# Swapping side chains on a minibinder for a Sco4008-type repressor domain

The target is the HTH-type transcriptional repressor Sco4008 C-terminal domain-containing protein from Actinomycetes.

Target sequence: MPIPEQIRWYALEALNNPDGVRLLAWGGLEYSGPKDDPDHAPRADRLNGFFERLHARQERGELPAEVDPACLTVMLMAATMATTSLPHVIAGACGVDPRDPEFVRHYADQVAIVAGLLGLGSP

Starting binder: NMILEFFILMYQFRIEEVERRIRKAKAAGGSEEDKEELKRLEKILKNLEKSLAKVKKMLAEDEAAN

Co-folded model of the target and the binder:
């Protein structure tokens, strides 16, 4: 499956099953820090593995050296959640229902373009 | 292909959050609202696990093609 189709599949899957994204967003708003958070260490381990692979791309010149892998990851997470987390902004800015599948596909395509410009779609 | 690895992370975070809420709902006890919340959360978890399995399969197929 080509990368644009993978991204569209992901975006439409999130639209059709929005509750997981909603709960993740609420978890962020409710978050009170790593104290008494049993998920903190396993979460950090998953993220560090992904960050190491992004850093390897930077060393090969496949990702800009100026970009912090951790920040890039968080920015992409927020961007992919925006149709769920910022529906009022989307409705105001774009004049569309943020749950419209045509818009969701278009938005996913825009995220894919930005990710591609940064080198995330290369082998 | 780091796009599919990123999607796996996103599903893993959603699953982690849902599992956290399931633990909280079980600890809260047996009110009718708590039982309905637990049922809803377990359905969401099942759907997320299906989606995660699909993305992992896509990644495995992508790696086999390279």
């Amino acid at each position: 499956m080509p990368i644009p189709e993978q991204i569209r599949w992901y975006a439409l899957e999130a639209l059709n099953n929005p509750d997981g994204v909603r709960l993740l967003a609420w978890g962020g708003l409710e978050y009170s820090g790593p104290k008494d958070d049993p998920d903190h260490a396993p979460r950090a381990d998953r993220l560090n593995g992904f960050f190491e692979r992004l850093h390897a791309r930077q060393e090969r010149g496949e990702l800009p050296a100026e970009v912090d892998p951790a920040c890039l990851t968080v920015m992409l997470m927020a961007a992919t959640m925006a149709t769920t987390s910022l529906p009022h902004v989307i409705a105001g800015a774009c004049g569309v229902d943020p749950r419209d599948p045509e818009f969701v596909r278009h938005y996913a395509d825009q995220v894919a373009i930005v990710a591609g410009l940064l080198g995330l779609g290369s082998p | 292909n780091m796009i599919l690895e990123f999607f796996i992370l996103m599903y893993q975070f959603r699953i982690e959050e849902v599992e956290r809420r399931i633990r909280k709902a079980k600890a809260a006890g047996g009110s009718e609202e708590d039982k309905e919340e637990l049922k809803r959360l377990e359905k969401i978890l099942k759907n997320l696990e299906k989606s995660l399995a699909k993305v992992k399969k896509m990644l495995a197929e992508d790696e086999a093609a390279n």

All structures and outcomes here are computed predictions, not measurements.

Candidate 1. Phe6→Ser + Phe7→Tyr + Glu17→Leu. The binder's Phe6 rests against target Phe50, Leu76, Met77 and Thr80, Phe7 against Gln6, Ile7 and Tyr10, and Glu17 against Leu23 and Leu24. The modelled interface after these swaps is plausibly less stable. The binder cannot be placed reliably, so its new contacts are unknown, and the starting design remains the baseline.

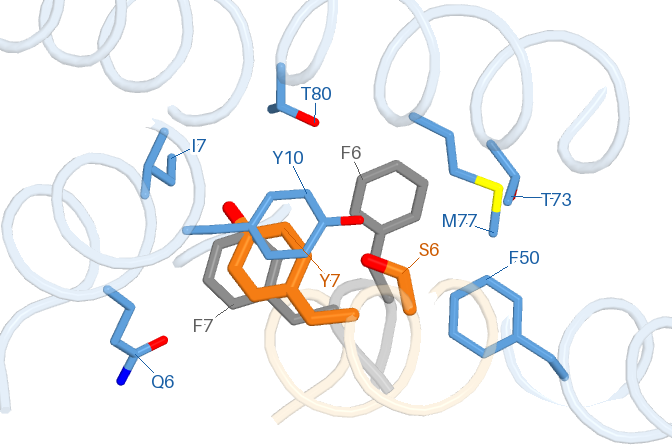
Phe6→Ser + Phe7→Tyr near target Tyr10, Phe50 and Met77, with old side chains gray, new ones orange and target residues blue. In every panel, a dashed line is a polar contact in that particular model; the description keeps to bonds found in a majority of the models.

Candidate 2. Phe6→Arg + Asp62→Glu. Phe6 occupies the greasy patch around target Phe50, while Asp62 only grazes target Gln6. The predicted hold is neither tighter nor looser, and the baseline stays. Arg6 still reaches Phe50, Leu76 and Met77, and Glu62 hydrogen-bonds to Gln6. Arginine's long carbon stem may stand in for the ring.

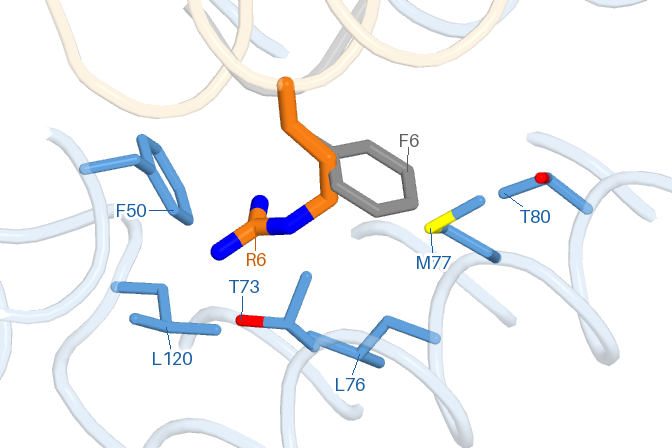
Phe6→Arg beside target Phe50, Leu76 and Met77.

Candidate 3. Glu16→Phe + Met58→Tyr. Glu16 forms salt bridges with target Arg43 and Arg46 but lies near the like-charged Asp39; Met58 touches target Met1 and Trp9. The pair is predicted to be detrimental to binding and is dropped. Phe16 leans on Pro42 and Arg46, while Tyr58 keeps methionine's partners. A hydrophobic ring may suit this charged patch poorly, though either swap could be responsible.

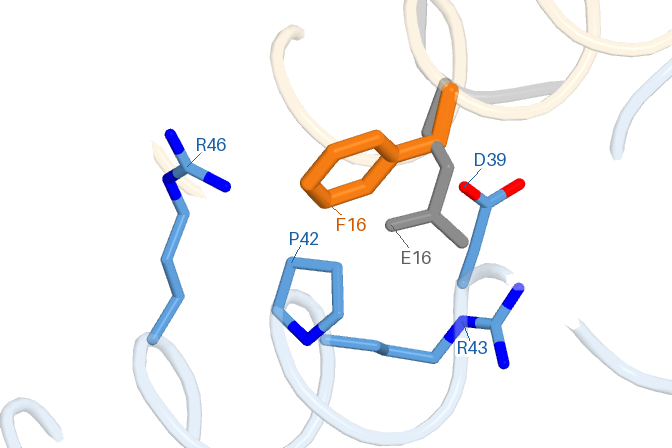
Phe16 in place of Glu16, by target Asp39, Pro42, Arg43 and Arg46.

Candidate 4. Met2→Ile. Near the start of the binder's first helix, Met2 lies against target Phe50, Arg53, Leu54 and Arg57. The swap raises predicted affinity and becomes the baseline. Ile2 gives up Arg53 and picks up Leu120. A branched, less flexible side chain probably fits this largely hydrophobic corner more snugly.

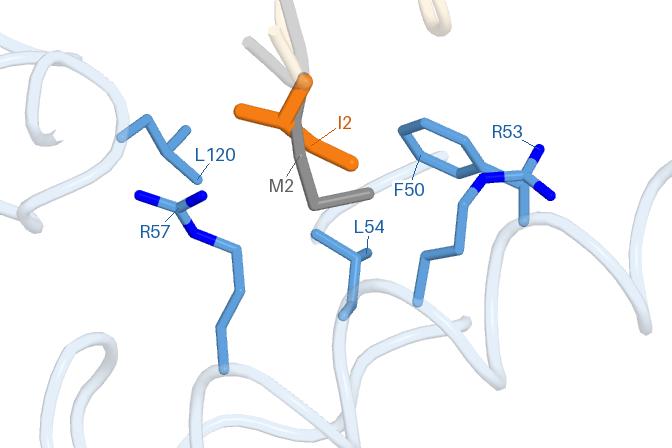
Met2→Ile among target Phe50, Leu54, Arg57 and Leu120.

Candidate 5. Phe6→Met. The ring now contacts target Phe50, Leu76 and Met77. Variant and baseline are expected to bind about equally, so Phe6 stays. Methionine reaches the same residues, suggesting that this site needs nonpolar reach more than an aromatic ring.

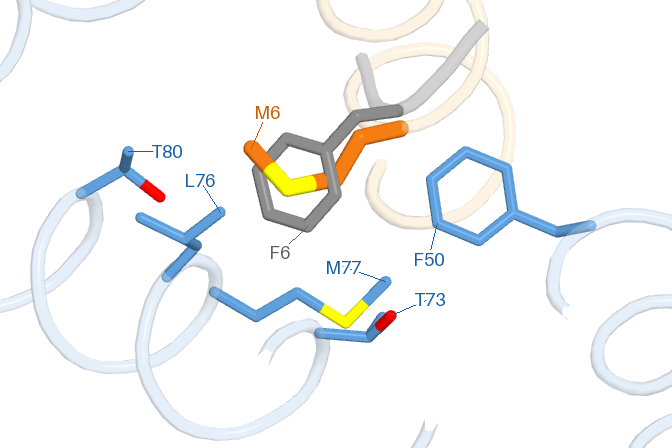
Phe6→Met beside target Phe50, Leu76 and Met77.

Candidate 6. Arg21→Asn. The binder's Arg21 lies along target Leu23 and forms a salt bridge with Glu30. The resulting interface is predicted to be less stable, and the swap is set aside. Short, neutral Asn21 hardly reaches Leu23 and loses the bridge. New salt bridges, from binder Lys24 to target Glu30 and binder Arg40 to target Asp19, apparently fail to compensate.

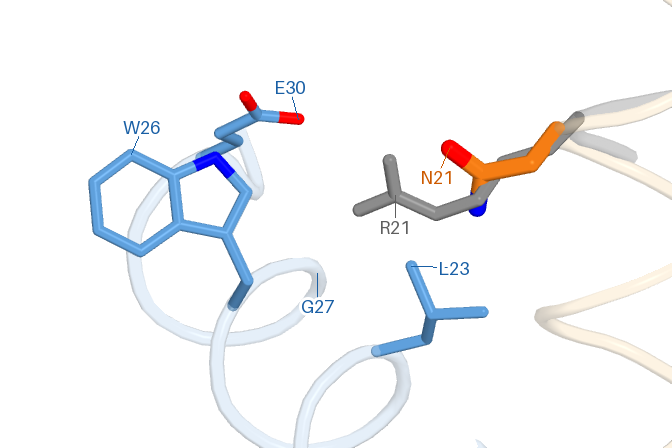
Arg21→Asn near target Leu23 and Glu30.

Candidate 7. Arg21→Val + Arg40→Asn. Arg21 engages target Leu23 and Glu30, whereas Arg40, on the binder's second helix, has no consistent partner. The computed hold is looser, so neither swap is kept. Val21 only brushes Leu23, and Asn40 makes no lasting contact. The lost reach and charge at position 21 are the likelier cause.

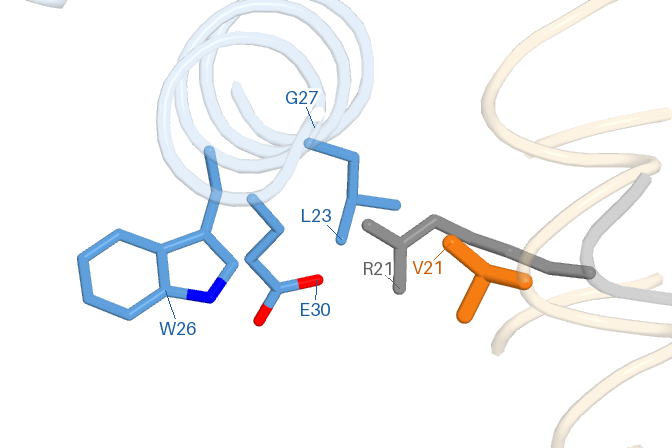
Arg21→Val near target Leu23 and Glu30.

Candidate 8. Phe13→Leu + Asp62→Tyr. Phe13 sits among target Leu24, Arg43, Arg46, Leu47 and Met77, and Asp62 skims target Gln6. Together the swaps are predicted to benefit binding, and both join the baseline. Leu13 retains Leu24, Arg43 and Met77, while the binder's Leu9 gains Leu47. Tyr62 makes only glancing contact with Gln6 and Pro123. A smaller residue at 13 may let the helix settle better, but neither swap is tested alone.

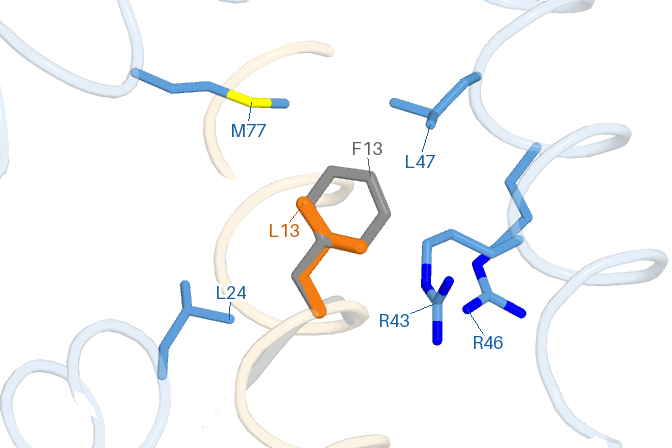
Phe13→Leu among target Leu24, Arg43, Leu47 and Met77.

Candidate 9. Arg21→Gln. This again replaces the arginine spanning target Leu23 and Glu30. Predicted affinity falls, and Arg21 stays. Gln21 scarcely meets Leu23, and both Arg21's bridge to Glu30 and that of neighboring binder Arg20 disappear. As with asparagine and valine, the replacement seems to lack the length and positive charge this site favors.

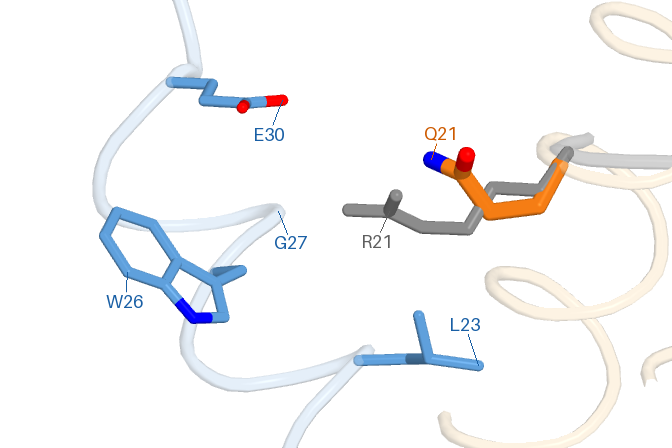
Arg21→Gln near target Leu23 and Glu30.

Candidate 10. Ile3→Tyr + Phe6→Trp + Phe7→Met. The binder's Ile3 touches target Ile7, Phe6 covers the Phe50 patch, and Phe7 meets target Gln6, Ile7 and Tyr10. The variant is predicted to bind far more weakly and is discarded. Yet Tyr3 adds contacts, including a hydrogen bond to the target's Gly121 backbone, Trp6 adds Tyr10, and Met7 keeps its partners. The contacts do not explain the loss, though crowding by larger rings is possible.

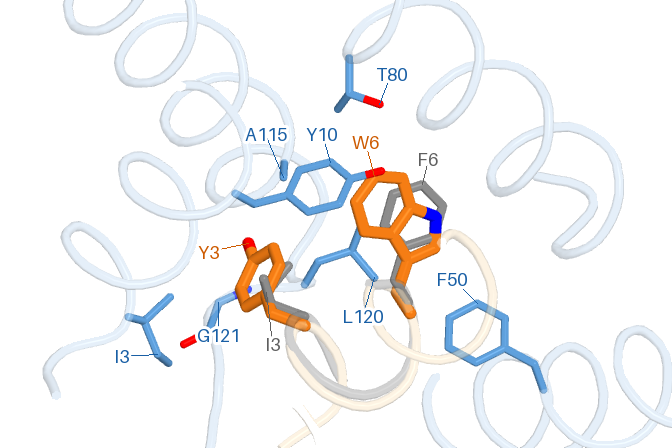
Phe6→Trp + Ile3→Tyr with target Tyr10, Phe50, Leu120 and Gly121.

Candidate 11. Tyr11→Phe. The binder's Tyr11 nestles against target Trp9, Tyr10 and Glu13, hydrogen-bonding to the last. The modelled interface is plausibly as stable as before, and the baseline is unchanged. Phe11 keeps the packing without the hydrogen bond, while binder Arg14 gains a salt bridge to Glu13. The ring seems to matter more than its hydroxyl.

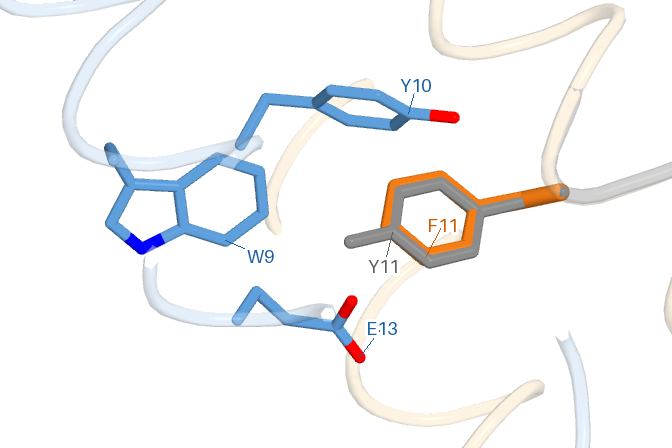
Tyr11→Phe against target Trp9, Tyr10 and Glu13.

Candidate 12. Glu16→Ile + Met58→Leu. Glu16 pairs with target Arg43 and Arg46, and Met58 rests on target Met1 and Trp9. The predicted hold is much looser, so both swaps are dropped. Ile16 touches only Asp39 and Pro42, and both Leu58 and binder Tyr11 lose Trp9. A greasy residue among charges and poorer coverage of the tryptophan could each contribute.

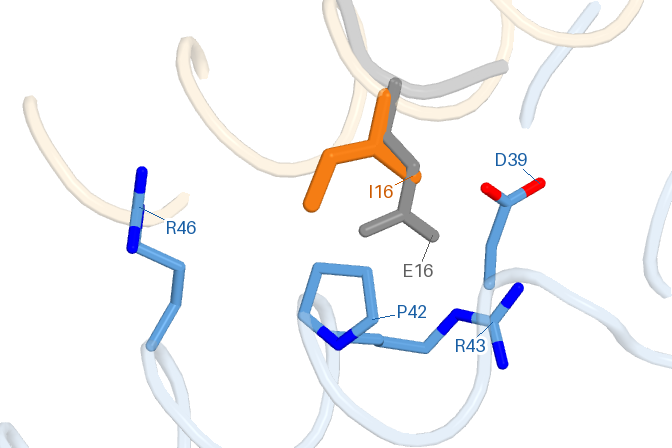
Glu16→Ile near target Asp39, Pro42, Arg43 and Arg46.

Candidate 13. Phe7→Asn. Phe7 spreads across target Gln6, Ile7 and Tyr10. This swap is predicted to harm binding and is not kept. Asn7 holds on to Tyr10 alone, probably because a small polar amide cannot cover the nonpolar surface that the ring does.

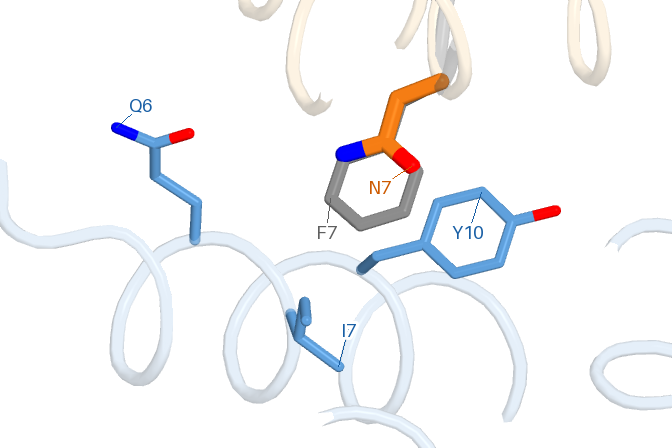
Phe7→Asn beside target Gln6, Ile7 and Tyr10.

Candidate 14. Glu5→Ser. The binder's Glu5 touches target Phe50 and forms a salt bridge with Arg53. Computed affinity stays about level, and Glu5 remains. Ser5 still meets Phe50 and hydrogen-bonds to Arg53, so a neutral polar partner appears to be enough here.

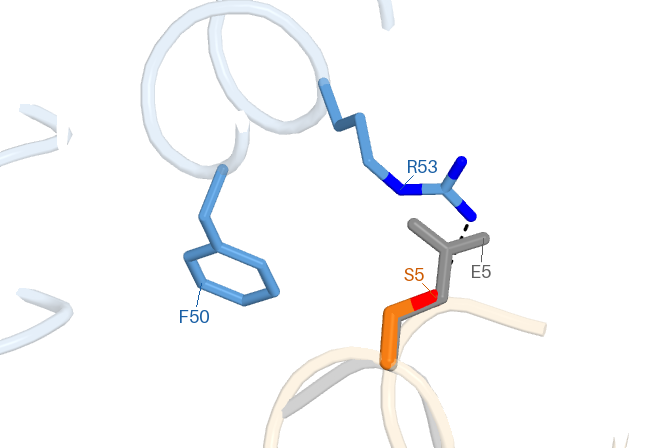
Glu5→Ser next to target Phe50 and Arg53.

Candidate 15. Glu5→Gln + Leu9→Glu + Glu17→Arg. Glu5 pairs with target Arg53, Leu9 sits among Arg46, Leu47, Phe50 and Met77, and Glu17 lies on Leu23 and Leu24. The variant is expected to bind much more weakly and is left behind. Gln5 hydrogen-bonds to Arg53. Glu9 bridges to Arg46 but loses its hydrophobic partners, and Arg17 leaves the leucines for Asp39, near the like-charged Arg43. The new salt bridges probably cannot repay the lost packing.

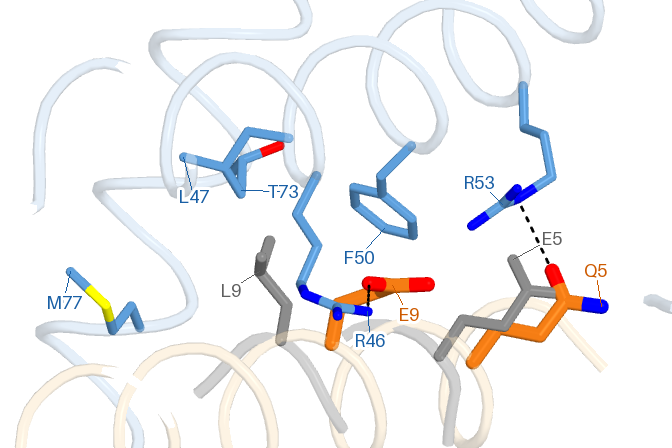
Leu9→Glu + Glu5→Gln with target Arg46, Leu47, Phe50, Arg53 and Met77.

Candidate 16. Phe6→Val + Arg23→Gln. Phe6 contacts target Phe50, Leu76, Met77 and Thr80, and binder Arg23 bridges to target Asp39. The predicted interface is less stable, so the baseline stands. Val6 reaches only Phe50 and Leu76, and Gln23 finds no regular partner. Either the shorter side chain or the missing charge could account for this.

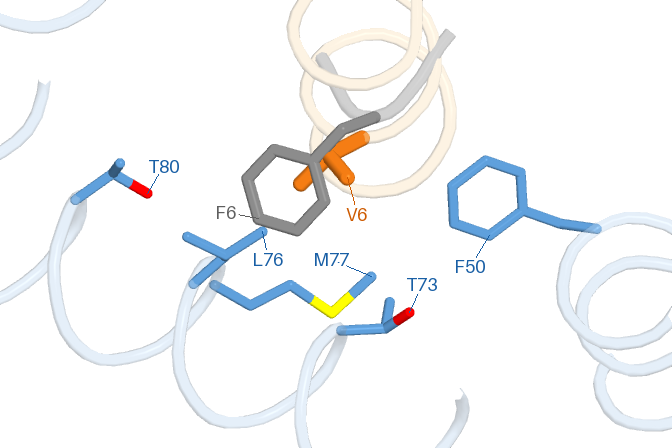
Phe6→Val near target Phe50, Leu76, Met77 and Thr80.

Candidate 17. Asn1→Ser + Tyr11→Arg + Ile44→His. Asn1 hydrogen-bonds to target Gln6, Tyr11 lies against Trp9, Tyr10 and Glu13, and Ile44 touches Asp19. The modelled hold is far looser, and the set is dropped. Ser1 loses Gln6, His44 stays by Asp19, and Arg11 trades all its packing for a salt bridge to Glu13. Since phenylalanine is tolerated at 11, the missing ring is a reasonable suspect.

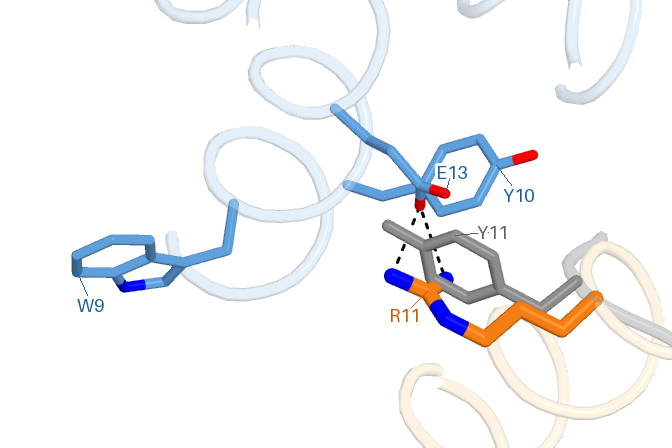
Tyr11→Arg by target Trp9, Tyr10 and Glu13.

Candidate 18. Asn1→Ser + Arg14→Gln + Glu16→Gln. Asn1 bonds to target Gln6; Arg14 bonds to Tyr10 and touches Gly20, Val21 and Leu24; Glu16 bridges to Arg43 and Arg46 close to Asp39. The combination is predicted to help binding and is carried forward. Ser1 keeps the Gln6 bond this time, and Gln14 keeps the Tyr10 bond and adds one to the Val21 backbone. Gln16 gives up its salt bridges but bonds to the Asp39 backbone. Backbone hydrogen bonds and relief from charge repulsion may explain the gain, though no swap can claim it alone.

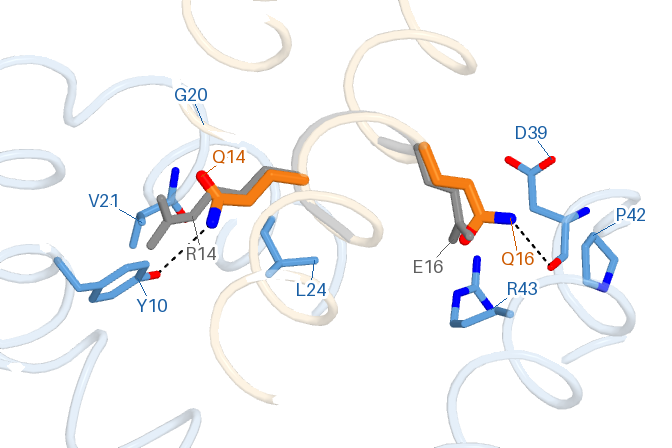
Arg14→Gln + Glu16→Gln with target Tyr10, Val21, Asp39 and Arg43.

The best design is candidate 18, which carries Asn1→Ser + Met2→Ile + Phe13→Leu + Arg14→Gln + Glu16→Gln + Asp62→Tyr. It is predicted to bind far better than the start, with a confidently modelled interface.

Final binder: SIILEFFILMYQLQIQEVERRIRKAKAAGGSEEDKEELKRLEKILKNLEKSLAKVKKMLAEYEAAN

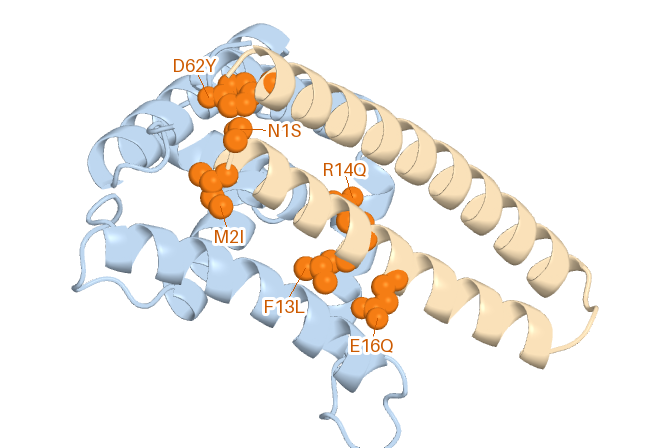
The final complex, with the target pale blue, the binder pale orange and side chains that differ from the start as orange spheres.

So what does this target want? The predictions favor a hydrophobic stripe along the binder's first helix. Ile2, Phe or Met at 6, Leu9, Met10 and Leu13 cover the target surface around Phe50 and Met77, while rings at binder positions 7 and 11 cover target Ile7, Trp9 and Tyr10. Met58 adds to the Trp9 contact from the second helix.

Around that stripe, the predictions favor Arg21 reaching target Leu23 and Glu30, and glutamines at binder positions 14 and 16, which are tested only as part of a group. Position 5 accepts either glutamate or serine opposite target Arg53.

The clearest things to avoid are a shorter, neutral residue at binder position 21 and a small polar one at 7. Combined swaps also caution against a short side chain or tryptophan at 6, a hydrophobic residue at 16, and trading the packing at 9 or 11 for a salt bridge.